An arginine on an exposed strand sits at the centre of this site on bacterial beta-hydroxyacyl-ACP dehydratase, with more arginines and a patch of nonpolar side chains around it. The binder is an antibody Fv. All structures and binding outcomes here are computed, and none has been measured.

Target sequence: MRFVFVDRVLDLEPGRAIETIKSVSASEDVFADHFPGFPILPGALIVEAFDQAARLLIAESHGFMRGGRLVRLTRAAFRRFVRPGDQLRVRCERRGEGWTVVAGATVDGERVATATLEYALEDGPADGFAGLARELRSVPAALARRVPA

Starting design: VH: QVQLVQSGAEVKKPGSSVKVSCKASGGTIETLLIGWVRQAPGQGLEWVGSVFPIIGKTNYARKFQGRVTITADKSSNIAYMELTSLRFEDTAVYYCARLEMHIDFGGKPYIYYTIDVWGQGTTVTVSS VL: QSALTQPPSASGSPGQSVTISCTGTYNDLGDGQSVSWYQQHAGKVPKLMIFETTERASGVPDRFSGSKSGNTASLTVSGLQAEDEADYYCSSWDETGKELVFGGGTKLTVL

Structure prediction before any mutation:
């Protein structure tokens, strides 16, 4: 599985938190309705970026012997839409003893969205994720899309 | 951080119009969800309407239908609220606001809005 | 048309608890409907205190709490302090009318 909404892993604390970055491209449909019954969501793809970052955190936290399956999105909040060219910085943090993940996204240092996601652990090898976070961290700067400071 | 800075106080005669401006800084107005709220002297908060510039959608409270126009100009980064056929009862402080859209999935999913950034307010006085 | 009714005033002594009610005209605050609460000190812009009926906004002390039972939402301020003296507004989104509805406001006095 490829993580199309994770360009780079900026930080990873197994069992606790992950921080990623995604450059929103002109070819992505950021206004698509991804949730039945909701006509338009600001930055609908942000929730997909949250889910992908959280799944990386869960897999890394279990040595890739277990993965996360999203069972519930309990709430989300959006302060603005995202646009092509935005650098979406995502942080996911585990809350409590289960795998409830609180996620937030910033663009240019301002919070644009948050969500609370709940995961069930699934047994079985997450070998497709093995070393992925390390690869996303270690991509040479000349080959990776530069994230503005 | 997004800040909203509004135009200065206005004194208007009944029957005239007022156009209040709201300039965003630290963000781009086109991507924001902008609302307008007013407060008459000694009174409570009252919703006027909203604009979501990126999708071109406006909504006006029933009380103001036909008298209010809310717009946004992405090139200047300014939102506007224009109120026409002014009455003495329109004397109020008018706030622009950034809305935060919330989605609650804990049952039948629904959307609601809160205000997380307020402009400083623009006093409009209608007097003869 | 939706409306939210609040008592015009409430009062309490320092250290006590005060509860401010917010009641819909019909079943406006029934199952699934979220309520927000705003605090406004005299001459200041309002500040979000509670959203999603029970959730405190960032930086809001835990002595502020929200609840809802049936068609009535409540804001409780415990351990009342002098700086809690302000106007308090409940708010809910009216999906039918596509507008944000505010209660009439409650002036909280700290005795």
């Amino acid at each position: 599985m490829r993580f199309v909404f994770v360009d780079r892993v900026l930080d990873l604390e197994p069992g606790r938190a992950i921080e990623t970055i995604k450059s929103v491209s002109a070819s992505e449909d950021v206004f698509a309705d991804h949730f039945p019954g909701f006509p338009i969501l600001p930055g609908a793809l942000i929730v997909e970026a949250f889910d992908q970052a959280a799944r990386l955190l869960i897999a890394e936290s279990h040595g890739f012997m277990r993965g996360g399956r999203l069972v519930r999105l309990t709430r989300a909040a959006f302060r603005r839409f995202v646009r092509p060219g935005d650098q979406l910085r995502v942080r996911c943090e585990r809350r409590g003893e289960g795998w409830t993940v609180v996620a937030g996204a910033t663009v240019d240092g301002e919070r644009v969205a948050t969500a609370t996601l709940e995961y069930a652990l699934e047994d079985g090898p997450a070998d497709g994720f093995a070393g992925l976070a390390r690869e996303l961290r270690s991509v040479p700067a000349a080959l990776a899309r530069r994230v503005p400071a | 951080q997004v800040q909203l800075v509004q135009s200065g106080a206005e004194v208007k005669k009944p029957g005239s119009s007022v156009k209040v401006s709201c300039k965003a800084s630290g963000g781009t107005i086109e991507t924001l969800l902008i609302g307008w709220v007013r407060q008459a002297p000694g009174q409570g908060l009252e919703w006027v309407g909203s604009v979501f510039p990126i999708i071109g959608k406006t909504n006006y409270a029933r009380k103001f239908q036909g008298r209010v126009t809310i717009t946004a100009d992405k090139s200047s980064n300014i939102a506007y609220m224009e109120l026409t056929s002014l009455r003495f009862e329109d004397t109020a402080v008018y706030y622009c606001a950034r809305l935060e859209m919330h989605i609650d999935f804990g049952g039948k999913p629904y959307i609601y809005y809160t205000i997380d950034v307020w402009g400083q307010g623009t006093t409009v006085t209608v007097s003869s | 048309q939706s409306a939210l009714t609040q008592p015009p005033s409430a009062s309490g002594s320092p250290g006590q608890s005060v509860t401010i009610s917010c009641t819909g005209t019909y079943n406006d605050l029934g199952d699934g409907q979220s309520v927000s609460w705003y605090q406004q000190h005299a001459g200041k812009v309002p500040k979000l205190m509670i959203f999603e009926t029970t959730e405190r906004a960032s930086g809001v002390p835990d002595r502020f709490s929200g609840s809802k039972s049936g068609n009535t939402a409540s804001l409780t301020v415990s351990g009342l302090q002098a700086e809690d003296e302000a106007d308090y507004y409940c708010s809910s989104w009216d999906e039918t009318g596509k507008e944000l509805v505010f209660g009439g406001g409650t002036k909280l006095t700290v005795l």

Numbering runs sequentially along each chain. Binder residues are marked VH or VL, and unmarked residues belong to the target.

At the start, CDR-H3 pairs its backbone with the strand from Thr74 to Phe78, while VH Glu100 and VH Asp116 form salt bridges with the central Arg79. CDR-H1 and CDR-H2 gather around Phe81, and CDR-L2 meets Arg75. Each new design is made from, and compared with, the best so far, called the working design.

## Design 1

Problem: How does VH D104N stack up against the starting design?

Solution: It comes out ahead in predicted binding and becomes the working design. The CDR-H3 aspartate only grazes Thr74, and the neutral asparagine grazes Arg75 as well. Meanwhile VL Glu52 loses its salt bridge to Arg75. These contacts do not explain the gain.

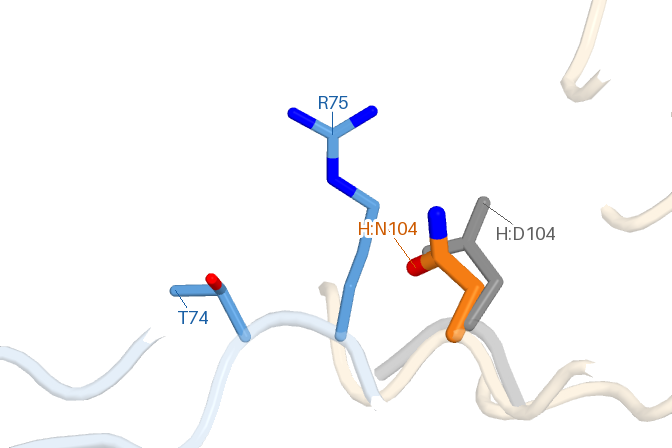
VH D104N is shown with the old side chain in gray, the new one in orange, and target Thr74 and Arg75 in blue. In every panel, a dashed line is a polar contact in that particular model; some don't hold up in repeat predictions, and the text doesn't count them.

## Design 2

Problem: What happens to binding with VH G26V, I103T and D116E?

Solution: Predicted binding weakens, so the edits are dropped. In CDR-H3, VH Thr103 keeps the backbone hydrogen bond to Ala76 but rests against Phe38, giving up isoleucine's packing with Leu41 and Phe78. VH Val26 in CDR-H1 loses glycine's faint contact with Glu110, VH Glu116 still pairs with Arg79, and the pose shifts. A small polar residue may suit those nonpolar neighbours less well, though no edit is isolated.

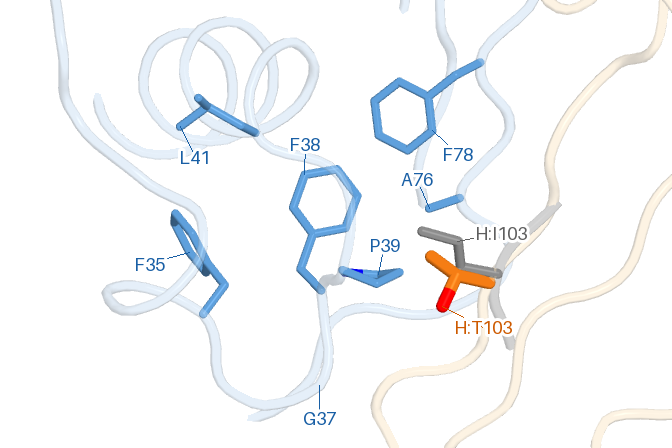
VH I103T is shown with target residues including Phe38, Leu41, Ala76 and Phe78.

## Design 3

Problem: Do VH T28S, VH N104D and VL Q33Y compromise recognition of the target?

Solution: Yes, modelled recognition suffers, and the working design stays. VH position 28 in CDR-H1 skims Arg83 either way, and VL position 33 in CDR-L1 makes no lasting contact. Restoring VH Asp104 reverses the earlier gain and is a likely cause, even though the salt bridge from VL Glu52 to Arg75 returns.

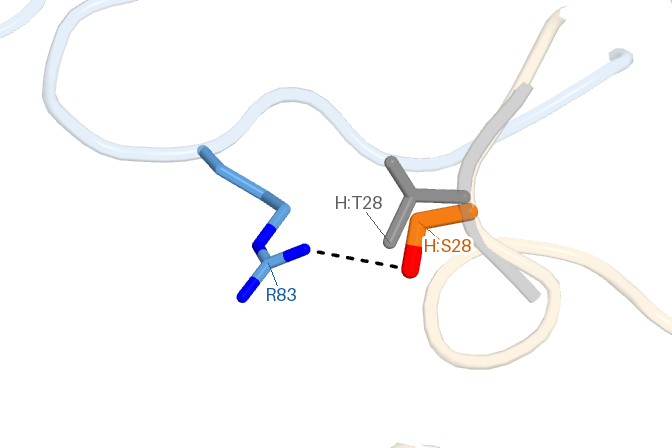
VH T28S is shown beside target Arg83.

## Design 4

Problem: How does a variant with VH T28S, M101R and N104D compare with the working design?

Solution: It falls far behind in predicted binding and is set aside. VH Arg101 keeps the CDR-H3 backbone bond to Phe78 but loses methionine's packing against Pro42. The other two edits also appear in Design 3, with a smaller loss. This suggests that arginine adds a penalty, perhaps by putting positive charge beside nonpolar residues in an already basic site.

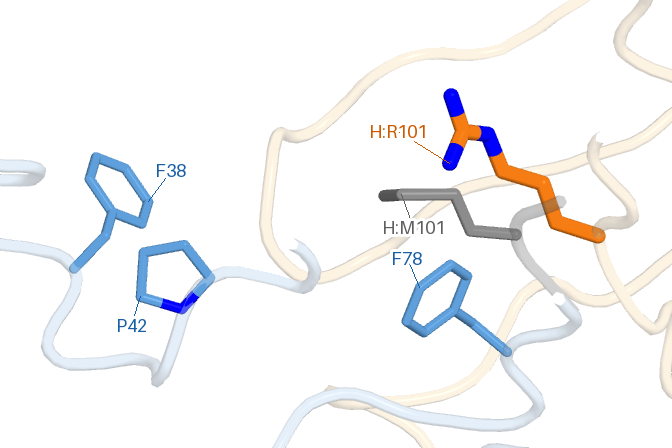
VH M101R is shown with target Phe38, Pro42 and Phe78.

## Design 5

Problem: What happens to binding if we go with VH L99M?

Solution: Binding is predicted to weaken, so leucine stays. This CDR-H3 residue lightly touches Phe78 and Arg79, and as methionine it brushes only Arg79. Packing also disappears between VH Leu33 and Phe81 and between VL Glu55 and Arg75, so the effect may be indirect, through support of neighbouring loops.

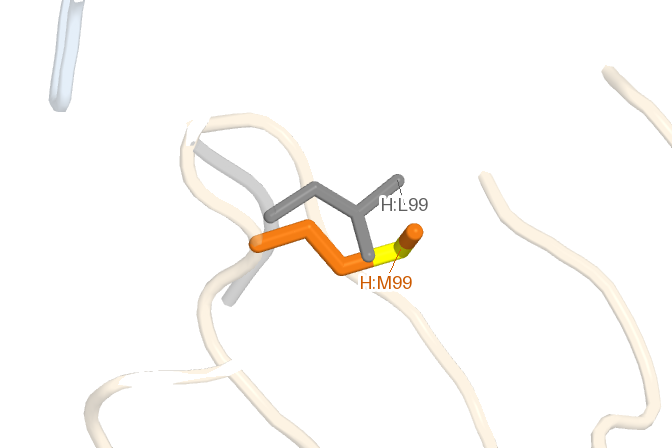
VH L99M is shown with no target residue close enough to draw.

## Design 6

Problem: Do VH T28K, F105T and Y113R compromise recognition?

Solution: Yes, predicted recognition is badly compromised, and none is kept. VH Phe105 in CDR-H3 lies across Leu73, Thr74 and Arg75, with a backbone bond to Thr74. Threonine retains only Leu73, packing against it and bonding to its backbone. VH Lys28 brings like charge near Arg83, VH position 113 has no steady contact either way, and the pose shifts. Lost aromatic packing and charge repulsion could both contribute.

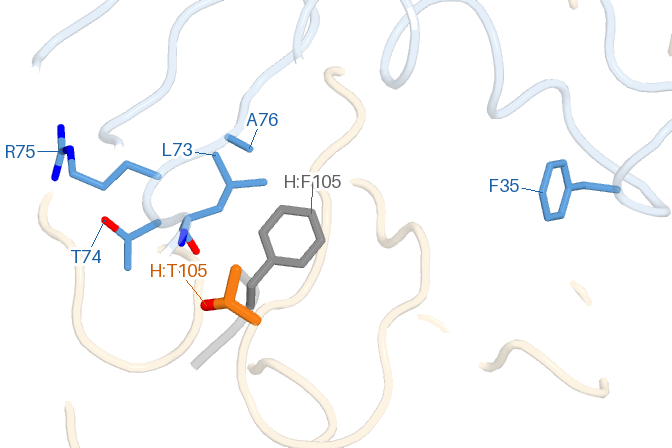
VH F105T is shown with target Phe35 and Leu73 through Ala76.

## Design 7

Problem: How do VH T31V, Y113D and D116G stack up against the working design?

Solution: They rank far behind in predicted binding and are discarded. In the working design, VH Thr31 in CDR-H1 nestles against Arg80, Phe81 and Arg83 and bonds to the Phe81 backbone, while VH Asp116 pairs with Arg79. The variant cannot be placed reliably, so its contacts are unknown. Removing an acidic partner of Arg79 is one possible cause.

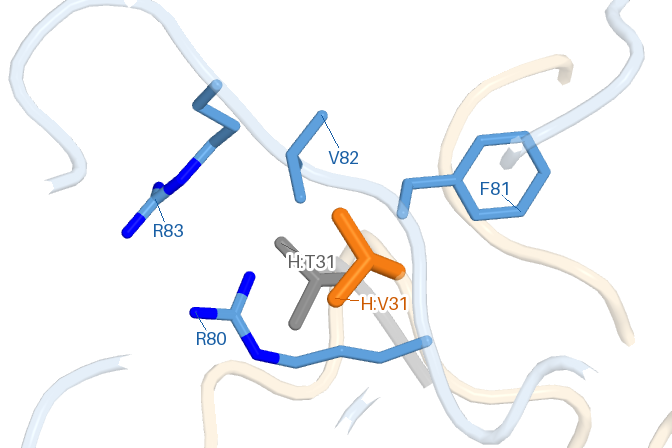
VH T31V is laid onto the working design's pose beside target Arg80 through Arg83.

## Design 8

Problem: What happens to binding with VH F52M and L99W?

Solution: Computed binding gets much weaker, and the working design stands. VH Met52 in CDR-H2 gains a glancing contact with Phe81, while VH Leu33 loses its packing there. VH Trp99 brushes Arg79 but no longer Phe78. Such small changes hardly explain the large loss, although both replacements of VH Leu99 fit a role for leucine in shaping the loop.

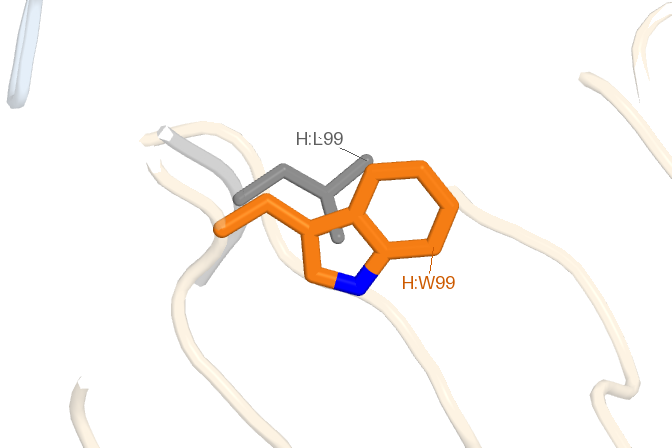
VH L99W is shown with no target residue within drawing range.

## Design 9

Problem: Do VH I55V and R98K compromise recognition?

Solution: Yes, recognition is predicted to decline, so neither is kept. VH Arg98, at the base of CDR-H3, lies against Arg79 despite their like charges and forms a salt bridge with Glu110. Lysine trades these for a hydrogen bond to the Arg79 backbone, suggesting that positive charge alone does not preserve the arrangement. In CDR-H2, VH position 55 switches from Ile40 to Pro42, which may also matter.

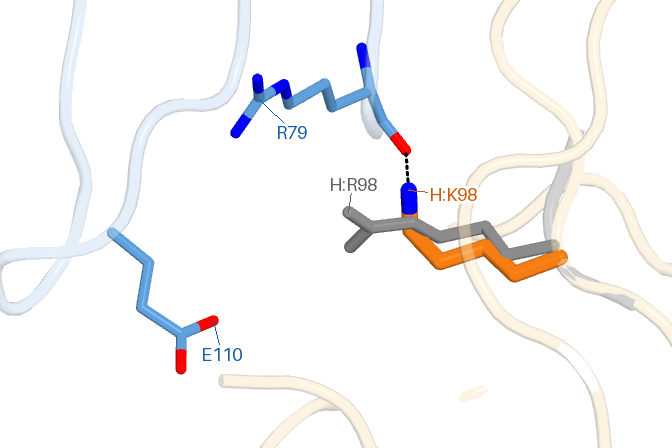
VH R98K is shown with target Arg79 and Glu110.

## Design 10

Problem: How does the variant with VH E100R and Y113P compare on binding?

Solution: It is predicted to trail far behind and is dropped. VH Glu100 lies against Ala77 and pairs with Arg79, whereas VH Tyr113 has no steady target contact. No dependable pose emerges for the variant. The charge reversal could repel Arg79, and proline could distort CDR-H3.

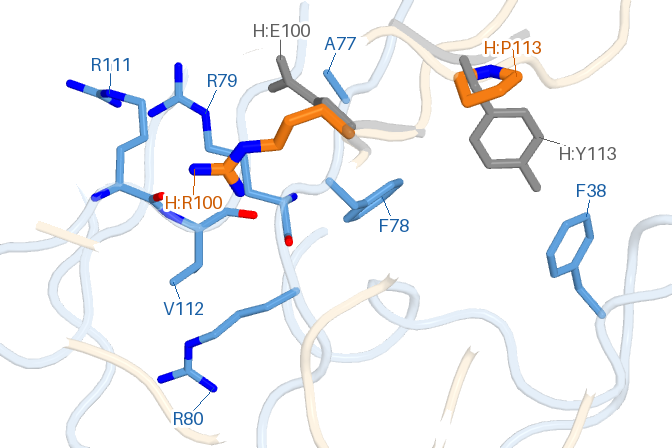
VH E100R and Y113P are laid onto the working design's pose, with target residues including Ala77, Arg79 and Arg111.

## Design 11

Problem: What happens to binding if we go with VH L33M and M101L?

Solution: Predicted binding improves, and both edits join the working design. VH position 33 in CDR-H1 moves its packing from Phe81 to Arg79. VH Leu101 keeps the backbone bond to Phe78 but, like arginine earlier, loses Pro42. Staying nonpolar may therefore matter more there than that particular contact, though neither edit can be credited alone.

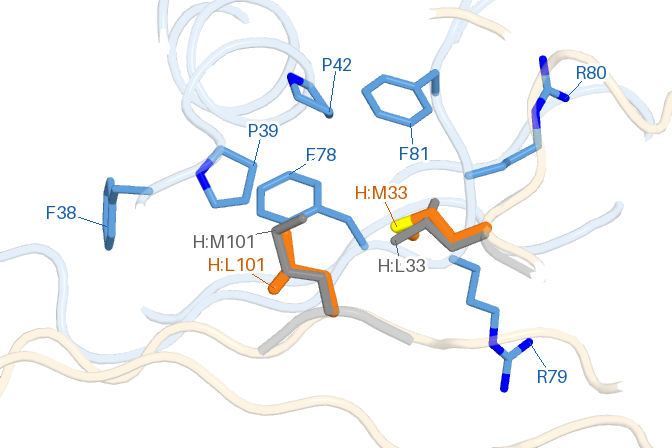
VH M101L and L33M are shown with target residues including Pro42, Phe78, Arg79 and Phe81.

## Design 12

Problem: Do VH E100R, I103Y and D116E compromise recognition?

Solution: Yes, modelled recognition drops sharply, and the edits are rejected. VH Glu100 now bridges to both Arg79 and Arg111; arginine loses both bridges and sets like charge beside Arg79. VH Tyr103 extends its packing beyond Phe78 to Leu41, Leu73 and Ala76, and VH Glu116 retains its salt bridge, but VH Phe105 loses Thr74. Charge reversal, shared with Design 10, is the likeliest cause, though it is never tested alone.

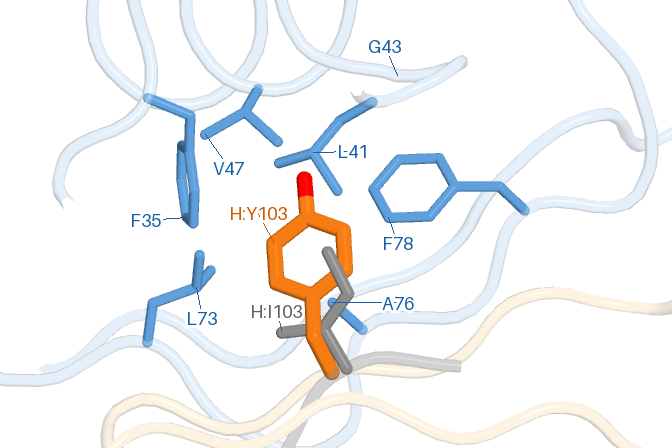
VH I103Y is shown with target residues including Leu41, Leu73, Ala76 and Phe78.

## Design 13

Problem: How does VL D28L stack up against the working design?

Solution: It is roughly level in predicted binding and is not adopted. Neither aspartate nor leucine at this CDR-L1 position holds a contact with the target, which probably explains why removing the charge matters so little.

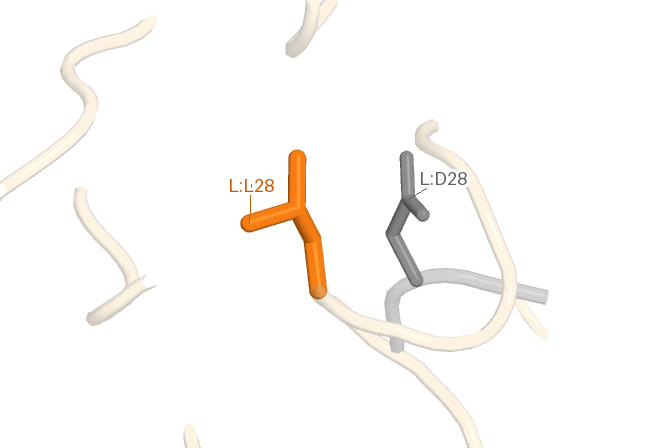
VL D28L is shown with no target residue near enough to include.

## Design 14

Problem: What happens to binding with VH E30Q and VL E52Y?

Solution: Computed binding is roughly unchanged, so the working design stays. Glutamine at VH position 30 in CDR-H1 gives up the salt bridge to Arg83. VL Tyr52 still lies against Arg75 and adds a hydrogen bond to the Ala76 backbone. The changes may cancel, or both may be minor.

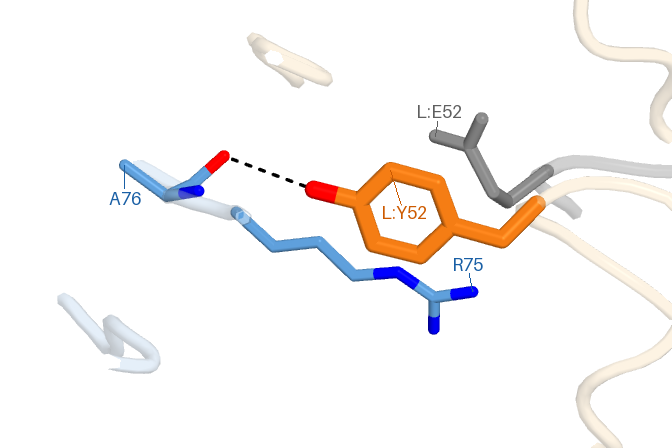
VL E52Y is shown with target Arg75 and Ala76.

## Design 15

Problem: Do VH T28A, I54M and K108P compromise recognition?

Solution: No, predicted recognition improves, and all three are kept. In CDR-H2, VH Ile54 meets only Phe81, while the longer methionine also reaches Phe31 and Arg83, although VH Thr31 loses its packing with Phe81. VH Ala28 still skims Arg83, and VH position 108 makes no steady contact before or after. Broader packing is a plausible reason, but proline might also help by stiffening CDR-H3.

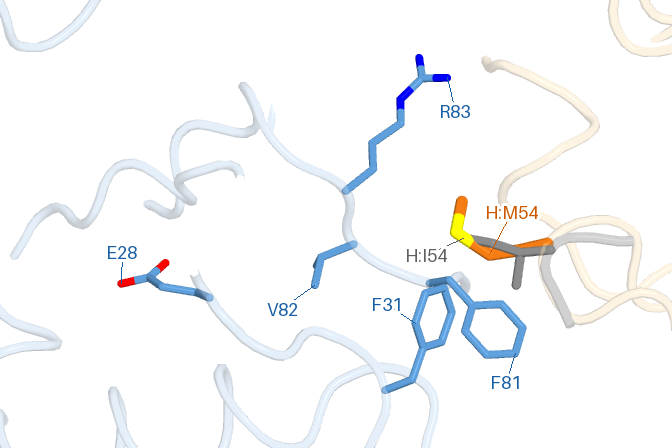
VH I54M is shown with target residues including Phe31, Phe81 and Arg83.

## The resulting binder

Design 15 is the best overall and is predicted to bind far better than the start. It carries VH T28A, L33M, I54M, M101L, D104N and K108P.

Final design: VH: QVQLVQSGAEVKKPGSSVKVSCKASGGAIETLMIGWVRQAPGQGLEWVGSVFPMIGKTNYARKFQGRVTITADKSSNIAYMELTSLRFEDTAVYYCARLELHINFGGPPYIYYTIDVWGQGTTVTVSS VL: QSALTQPPSASGSPGQSVTISCTGTYNDLGDGQSVSWYQQHAGKVPKLMIFETTERASGVPDRFSGSKSGNTASLTVSGLQAEDEADYYCSSWDETGKELVFGGGTKLTVL

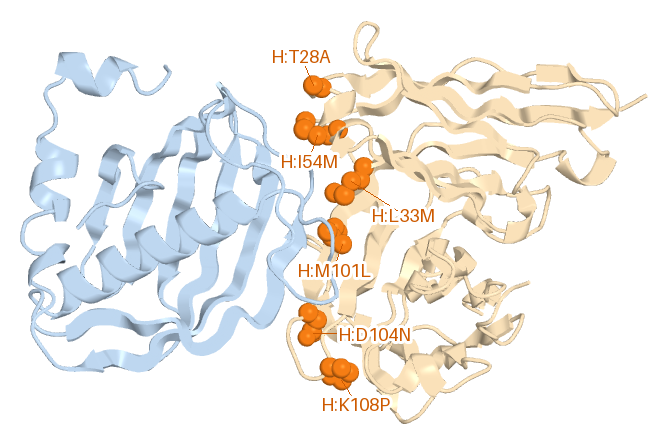
The final complex shows the target in pale blue, the binder in pale orange, and side chains that differ from the start as orange spheres.

## What this target wants

The predictions favor a CDR-H3 that runs along the target strand, with backbone bonds from VH positions 101, 103 and 105 to Phe78, Ala76 and Thr74. Their preferred side chains are nonpolar: leucine against Pro42, isoleucine against Phe38 and Phe78, and phenylalanine across Phe35 and Leu73 through Arg75. Nearby, they favor VH Leu99, and asparagine over aspartate at VH position 104.

They also favor acids facing the arginines: VH Glu100 for Arg79 and Arg111, VH Asp116 for Arg79, and VL Glu55 for Arg75, with VH Arg98 answering Glu110. VH Thr31 bonds to the Phe81 backbone, while nonpolar VH Met33, Met54 and Ile55 cover the patch formed by Phe31, Ile40, Pro42 and Phe81.

The changes to avoid, inferred mostly from combined edits, are positive charge at VH positions 28, 100 or 101, small polar residues at VH positions 103 or 105, and loss of the acid at VH position 116.